User: What surface does the binder cover on this target, a heavy metal-binding domain-containing protein from Leuconostoc?

Target: MSVNVVKDAISGIKGILGGKSNSYSEEFSKGRELALVALKSQAALLSANIIIDVCVDYNQFVNSDIMLIVVTARGTAAVIE

Starting minibinder: MNSKIIDLKIIGSATKNEDGSYTLQVKVVLARVSSEDIDDEIIEKVEKLMEEVLEKYEDELKSSKKVKLTVTVIFKVKN

Backbone model:
Amino acid sequence: MSVNVVKDAISGIKGILGGKSNSYSEEFSKGRELALVALKSQAALLSANIIIDVCVDYNQFVNSDIMLIVVTARGTAAVIE
Amino acid sequence: MNSKIIDLKIIGSATKNEDGSYTLQVKVVLARVSSEDIDDEIIEKVEKLMEEVLEKYEDELKSSKKVKLTVTVIFKVKN
């Protein structure tokens, strides 16, 4: 039932770099910003005023001359009155 | 500033959870994008496309008071 983002997104490419890649990369920072903005935008469009349980996961896949930046943000949109 | 996003794709699906809530899964795929291309303008484009996904599943999502959101942003760098 839980979301397995990494396996669904781009599992055709090997070379997962994991936590090492999430330290100091501007690419991950921009991806994080985009993912969180998209998460917040979805919640706002649903008329939610809060997102709880927010998690951000980072993955990088490198294969030959291709690098994939994968940033997953998750959370629960809700309304607190 | 170098090159434009050639392929911007958003794919969404909604799954009903056992507790009656919904999980909205959204994948934002940006192909042939460098880190310099991700700015406020790109963020606004993604927000517009997210509205399209929401519209597609509006009935399911409006009936739920809790929606679990998962957003996966994938961009492919030429290097």
């Amino acid at each position: 039932m839980s979301v397995n983002v990494v396996k669904d997104a781009i599992s055709g490419i090997k070379g997962i770099l994991g936590g090492k890649s999430n330290s100091y990369s501007e690419e991950f920072s921009k991806g994080r910003e985009l993912a969180l903005v998209a998460l917040k935008s979805q919640a706002a469009l649903l008329s939610a005023n809060i997102i709880i349980d927010v998690c951000v996961d980072y993955n990088q896949f490198v294969n030959s001359d291709i690098m994939l930046i994968v940033v997953t943000a998750r959370g629960t949109a809700a309304v607190i009155e | 500033m170098n090159s434009k996003i050639i392929d911007l794709k958003i794919i969404g699906s909604a799954t009903k959870n056992e507790d009656g809530s919904y999980t909205l899964q959204v994948k934002v795929v940006l192909a042939r994008v460098s880190s310099e291309d991700i700015d406020d303008e790109i963020i606004e484009k993604v927000e517009k496309l997210m509205e399209e996904v929401l519209e597609k599943y509006e009935d399911e999502l409006k009936s739920s008071k809790k929606v679990k959101l998962t957003v996966t942003v994938i961009f492919k760098v030429k290097n």

Advisor: It covers a helix and the neighbouring strand edge. The binder's first helix lies along target Leu34, Val37, Ala38, Gln42, Leu45 and Leu46, while its third strand pairs through backbone hydrogen bonds with the target strand from Met67 to Ala77. All structures here are models, and every effect on binding is a computed estimate, untested by experiment.

User: The first step swaps binder residues Val46Asp + Glu47Asp + Val67Ala. What happens?

Advisor: The modelled interaction gets weaker, and the binder has no reliable placement. Originally these residues touch target Leu34, Val37 and Leu46, respectively. Putting charge beside a leucine and shortening side chains probably costs hydrophobic contact, though no swap is isolated.

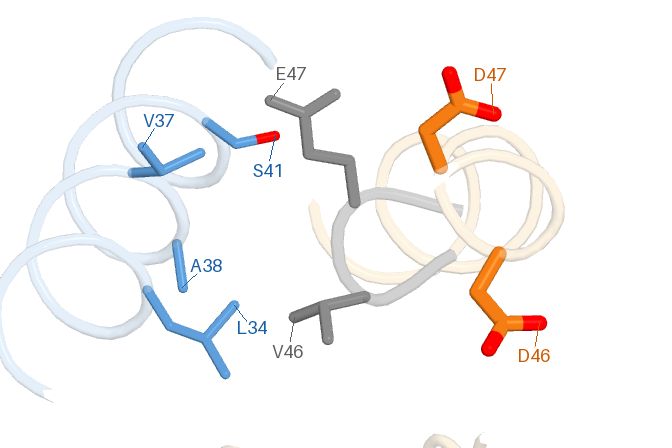
Glu47Asp and Val46Asp overlaid on the earlier pose, with old side chains gray, new ones orange and target Leu34, Val37, Ala38 and Ser41 blue. The close-ups each come from a single predicted structure, whose polar contacts are dashed; a bond that most other predictions lack is treated as absent in the text.

User: What about Val53Tyr + Thr70Phe + Val71Tyr?

Advisor: This underperforms badly in silico, again without a dependable pose. Binder Val53 has no steady target contact, Thr70 meets target Arg74, and Val71 sits against target Ala38 and Leu39. Aromatic rings may overcrowd the paired strand.

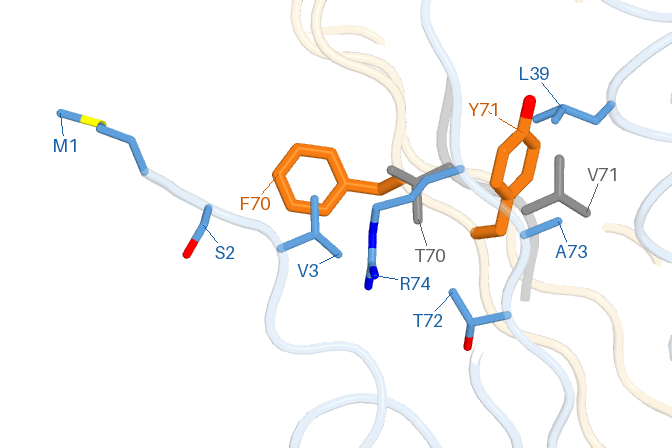
Val71Tyr and Thr70Phe overlaid on the earlier pose, near target Leu39, Thr72, Ala73 and Arg74.

User: And Phe75Leu, in the third strand?

Advisor: The calculation favors it, making it the running best. Leucine keeps the backbone bond and side-chain contact with target Ile69 but leaves target Glu27 and Gly31. Binder Ser35 gains a hydrogen bond to target Glu26. A smaller side chain may settle more easily against the target helix.

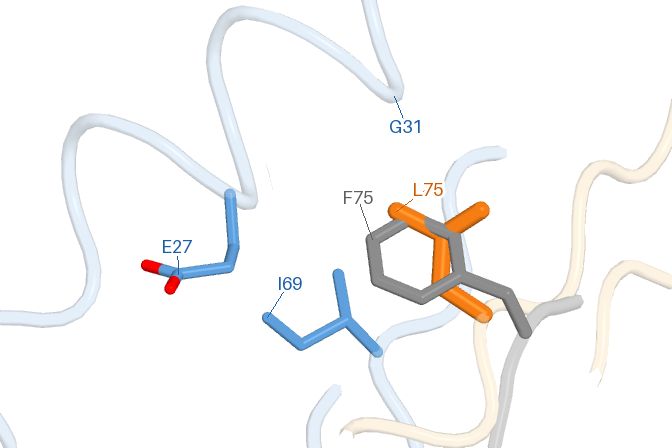
Phe75Leu with target Glu27, Gly31 and Ile69.

User: How does Ser35Ile + Ile43Met + Val77Leu compare?

Advisor: It ties in silico, so the running best stays. Ile35 loses serine's hydrogen bond to target Glu26 and reaches target Lys30. Met43 trades target Val37 for Leu34, and Leu77 trades target Ile69 for Glu27. Gains and losses may cancel.

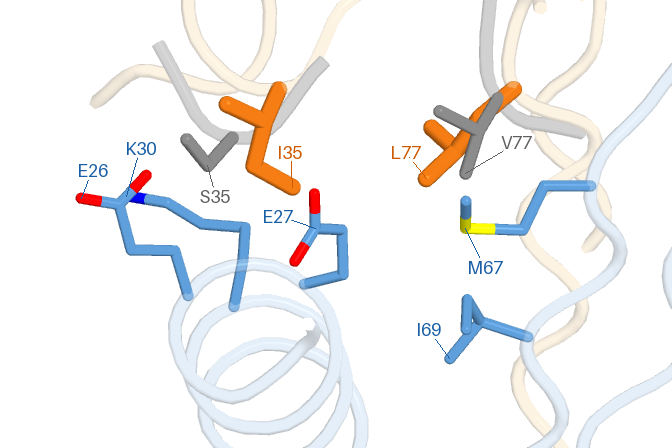
Val77Leu and Ser35Ile with target Glu26, Glu27, Lys30, Met67 and Ile69.

User: What does Lys76Leu do?

Advisor: The modelled interaction is essentially unchanged, and the swap is dropped. Leucine adds target Ile66 to the existing contact with target Leu68. Lysine's long hydrocarbon stem may already serve this strand position adequately.

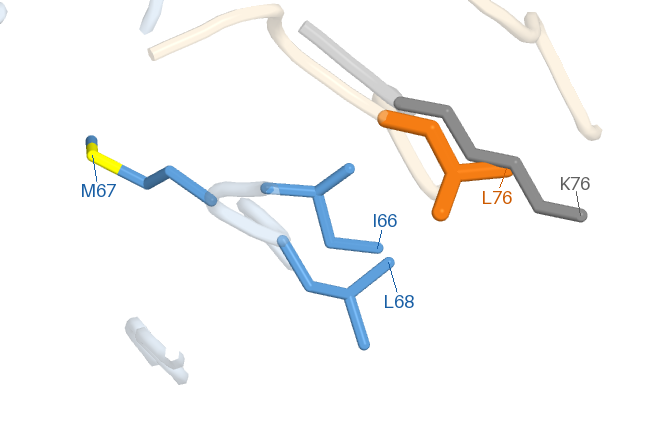
Lys76Leu with target Ile66, Met67 and Leu68.

User: And Lys68His, on the same strand?

Advisor: The calculation has no preference, so lysine stays. It only grazes target Gly75 and Thr76, whereas histidine rests against Thr76 and hydrogen-bonds to it. An exposed bond may gain little because water offers similar partners.

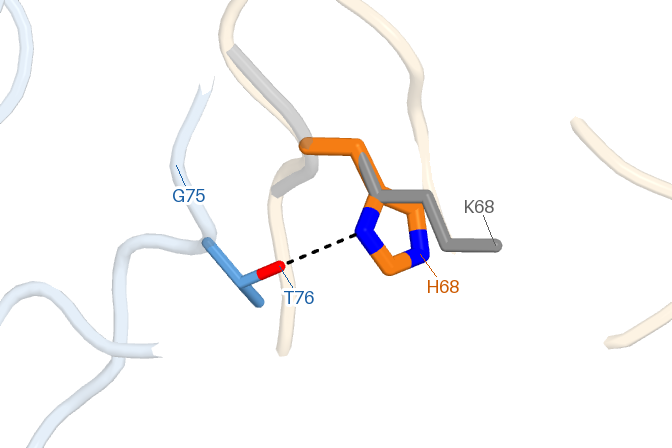
Lys68His with target Gly75 and Thr76.

User: Next is Val26Ile + Leu69Phe + Val77Ile.

Advisor: The modelled interaction gets much weaker. Ile26 still touches target Gln42, and Ile77 exchanges target Ile69 for Glu27. Binder Leu69 sits among target Leu39, Gln42, Ala43 and Ala77; phenylalanine leaves Ala43 and extends to Ile51, Arg74 and Thr76. Meanwhile, binder Met50 and Glu51 lose contacts with the target helix. The ring may wedge the partners apart, though this step cannot isolate it.

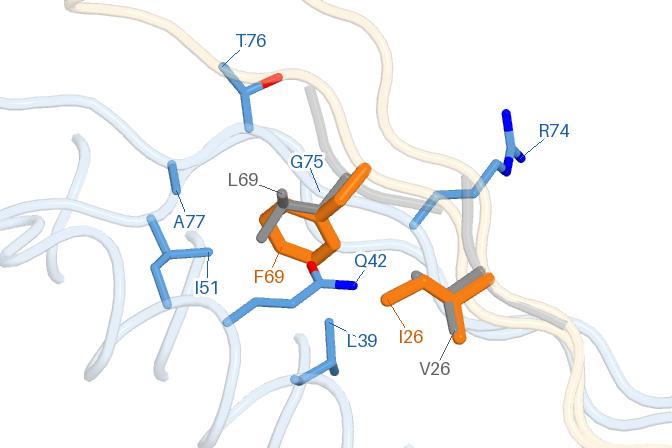
Leu69Phe and Val26Ile with target Leu39, Gln42, Ile51, Arg74 and Ala77.

User: What about Glu58Ile, in the first helix?

Advisor: It outperforms the running best in silico and replaces it. Glutamate makes no steady target contact, while isoleucine reaches target Leu45, plausibly extending the hydrophobic seam between the helices. Binder Glu47 also gains a hydrogen bond to target Ser41.

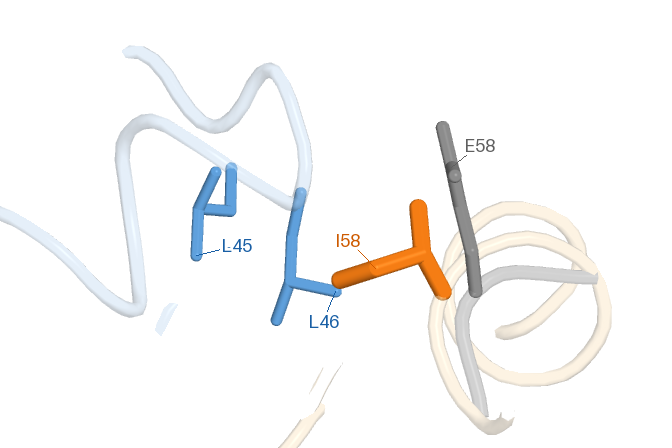
Glu58Ile with target Leu45 and Leu46.

User: How does Lys68His fare on this background?

Advisor: It makes no appreciable computed difference and is left out. Histidine again turns a glancing contact into a hydrogen bond with target Thr76, while binder Asn79 loses one to the backbone of target Asp65.

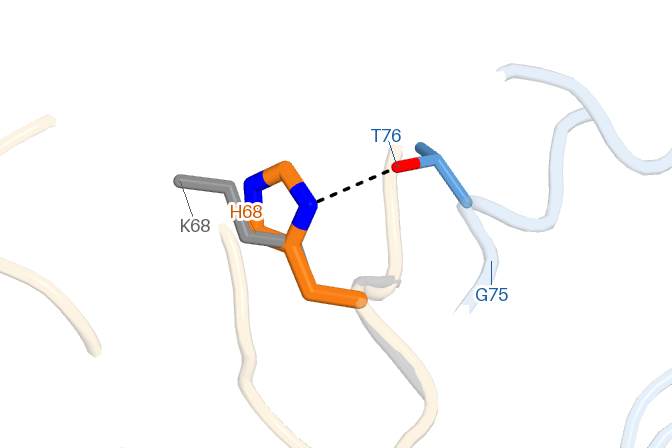
Lys68His beside target Gly75 and Thr76.

User: And going back with Leu75Phe?

Advisor: The calculation disfavors it. The ring regains target Gly31 but leaves Glu27, and binder Ser35 loses its hydrogen bond to target Glu26. Both directions of this swap suggest that leucine fits here better.

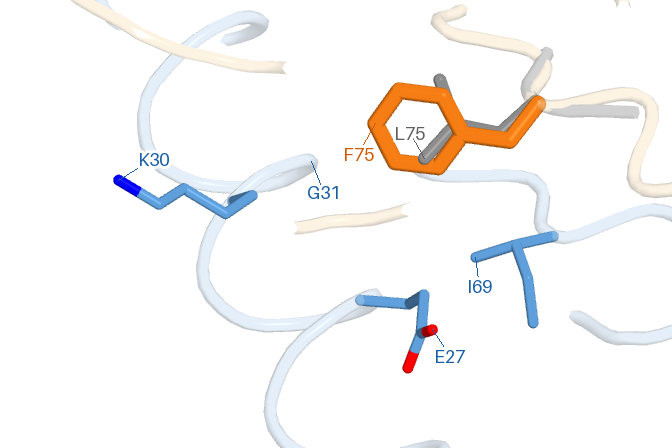
Leu75Phe with target Glu27, Lys30, Gly31 and Ile69.

User: What does Leu69Phe do alone?

Advisor: It underperforms by a wide margin in silico, and no credible pose emerges. This swap suffices to disrupt the modelled complex, probably because the pocket formed by target Leu39, Gln42, Ala43 and Ala77 is too tight for the ring.

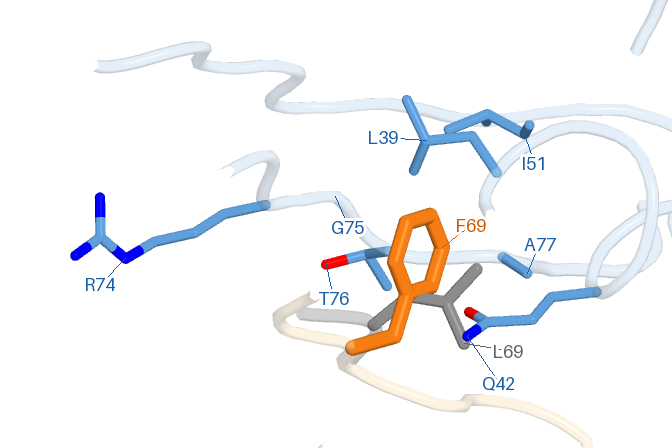
Leu69Phe with target Leu39, Gln42, Ile51, Arg74 and Ala77.

User: How about Ile38Phe, in the loop before the first helix?

Advisor: The modelled interaction weakens. Phenylalanine still touches target Lys30 and adds Leu34, but the backbone hydrogen bond to Lys30 disappears, as does binder Ser35's contact with target Glu27. The extra bulk may displace the loop.

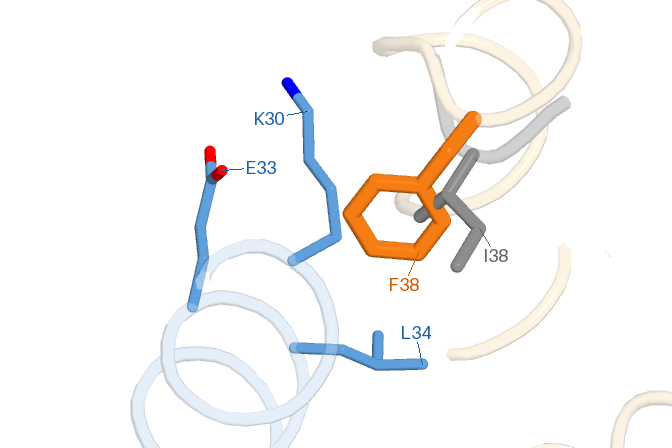
Ile38Phe with target Lys30, Glu33 and Leu34, the old binder overlaid on the new pose.

User: And Leu54Ala, within that helix?

Advisor: This is disfavored by the calculation. Alanine still touches target Leu45, but binder Glu47 and Met50 lose target Ser41. A lone methyl group probably fills the space between the helices too poorly.

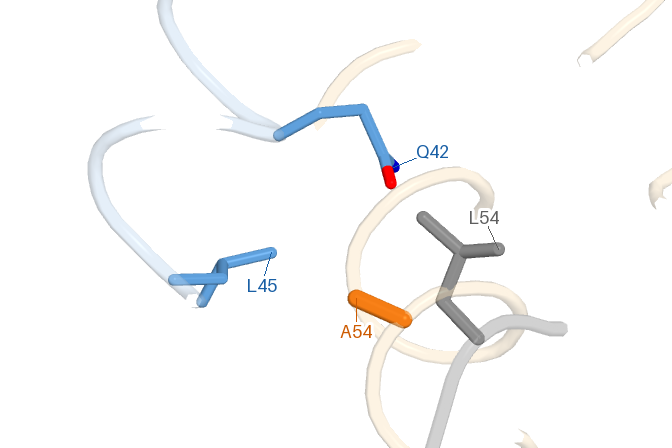
Leu54Ala with target Gln42 and Leu45.

User: What about Met50Phe, one turn earlier?

Advisor: The modelled interaction becomes far weaker. Methionine spans target Ala38, Ser41 and Gln42, whereas phenylalanine keeps only Ala38. Binder Leu75 also loses target Ile69. A flexible chain seems to follow this surface better than a rigid ring.

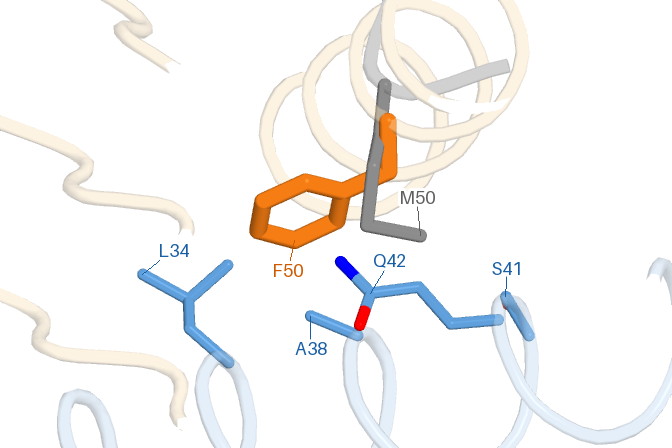
Met50Phe with target Leu34, Ala38, Ser41 and Gln42.

User: And Val77Phe, at the end of the third strand?

Advisor: It comes out level in silico, so valine stays. The ring retains target Met67 and Ile69 and adds Glu27, but binder Leu75 loses its side-chain contacts with target Glu27 and Ile69. One residue may simply take over from its neighbour.

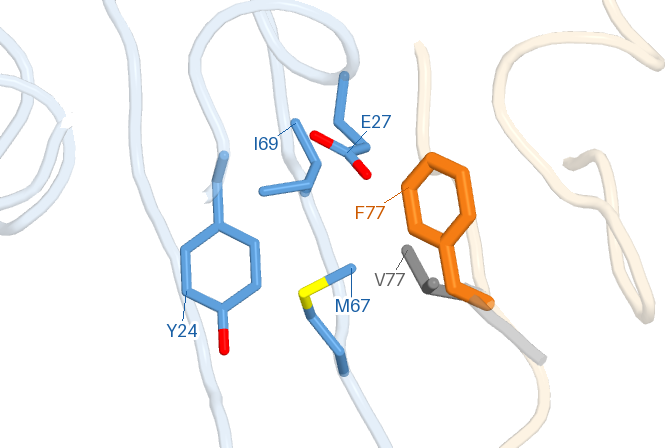
Val77Phe with target Tyr24, Glu27, Met67 and Ile69.

User: What comes of Glu51Ala + Ile58Leu + Leu69Gln?

Advisor: The calculation rates it about the same, and it is not kept. Positions 51 and 58 lose target Leu45, and Gln69 has no steady target contact. The binder adopts a different pose, so the tie does not show that the original pocket accepts glutamine.

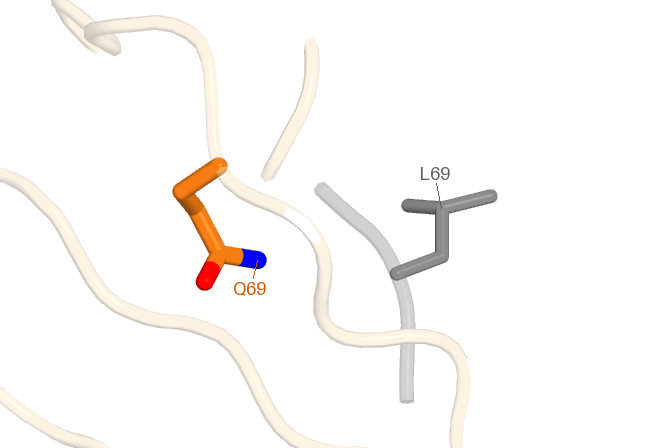
Leu69Gln, with the old binder overlaid on the new pose and no target residue close enough to draw.

User: How about Tyr22Trp + Leu54Val + Val77Leu?

Advisor: The modelled interaction gets stronger, and this becomes the running best. Val54 touches target Leu46 as well as Leu45, while Leu77 adds target Tyr24 and Glu27 to Met67 and Ile69. Binder position 22, in the second strand, has no steady target contact before or after. Better filling at both ends of the interface may explain the gain, but no swap can be credited alone.

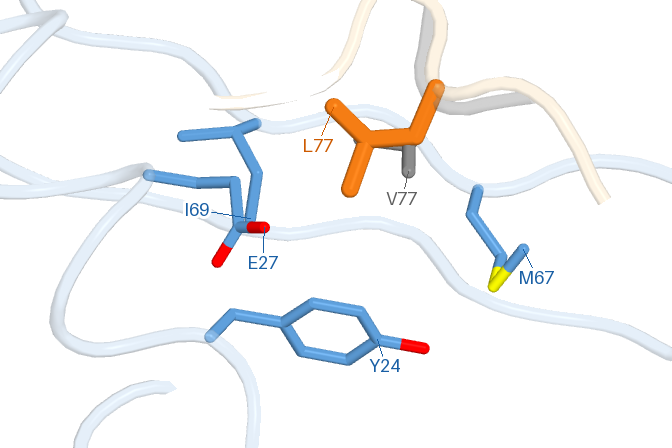
Val77Leu with target Tyr24, Glu27, Met67 and Ile69.

User: And Lys68His + Lys76Leu + Lys78Val?

Advisor: Together they underperform in silico. His68 bonds to target Thr76, Leu76 keeps target Leu68, and Val78, in the binder's tail, loses a faint contact with target Met67. The first two swaps are neutral alone in earlier designs, and these contacts do not explain the decline.

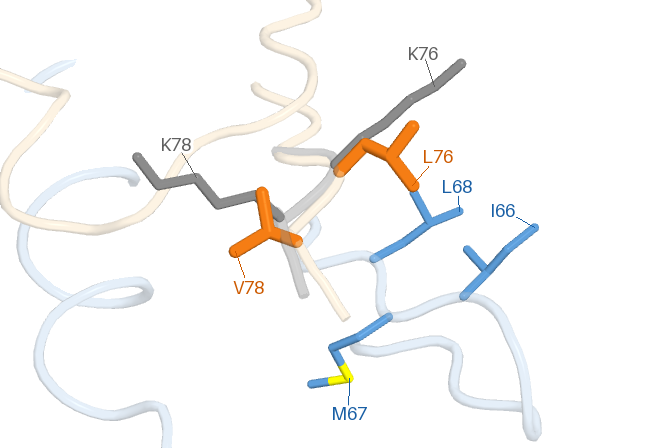
Lys76Leu and Lys78Val with target Ile66, Met67 and Leu68.

User: What about Ser35Ile + Ile43Val + Lys78Val?

Advisor: The calculation disfavors the combination. Ile35 exchanges target Glu26 for Lys30, Val43 keeps target Val37, and Val78 again leaves target Met67. Binder Val46 and Met50 lose target Leu34 and Leu45, respectively, suggesting looser helix packing. Lys78Val is shared with the previous step but never tested alone.

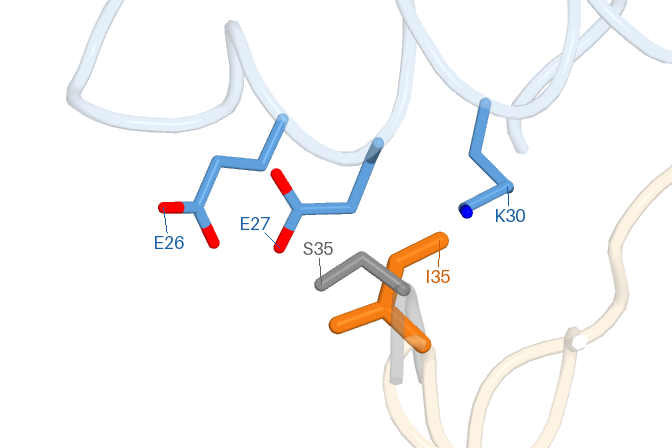
Ser35Ile with target Glu26, Glu27 and Lys30.

User: Which design is best overall?

Advisor: The one carrying Tyr22Trp + Leu54Val + Glu58Ile + Phe75Leu + Val77Leu. It far outperforms the start in silico, with a confidently predicted interface.

Final binder: MNSKIIDLKIIGSATKNEDGSWTLQVKVVLARVSSEDIDDEIIEKVEKLMEEVVEKYIDELKSSKKVKLTVTVILKLKN

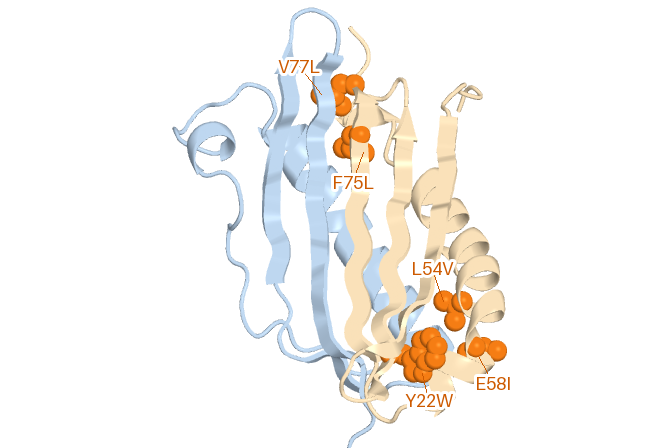
The final complex, with the target pale blue, the binder pale orange and side chains that differ from the start as orange spheres.

User: So what does this target want from a binder?

Advisor: The predictions favor a strand that pairs with the target's edge through binder positions 67, 69, 71, 73, 75 and 77, carrying aliphatic side chains. Leucine suits 69, in the pocket by target Leu39 and Ala43, and 75, against target Ile69. Valines occupy 67, 71 and 73, while 77 tolerates several sizes.

Along the binder's helix, they favor flexible methionine at 50 and more than alanine at 54, facing target Leu45 and Leu46. Isoleucine is preferred over glutamate at 58, although its direct contact does not persist in the final model. In the loop, Ile38 holds target Lys30.

The calculations argue against phenylalanine at 38, 50, 69 and 75. From combined swaps only, they also caution against aspartates at 46 and 47 and rings at 70 and 71. An added hydrogen bond at 68 or a more hydrophobic residue at 76 brings no predicted benefit.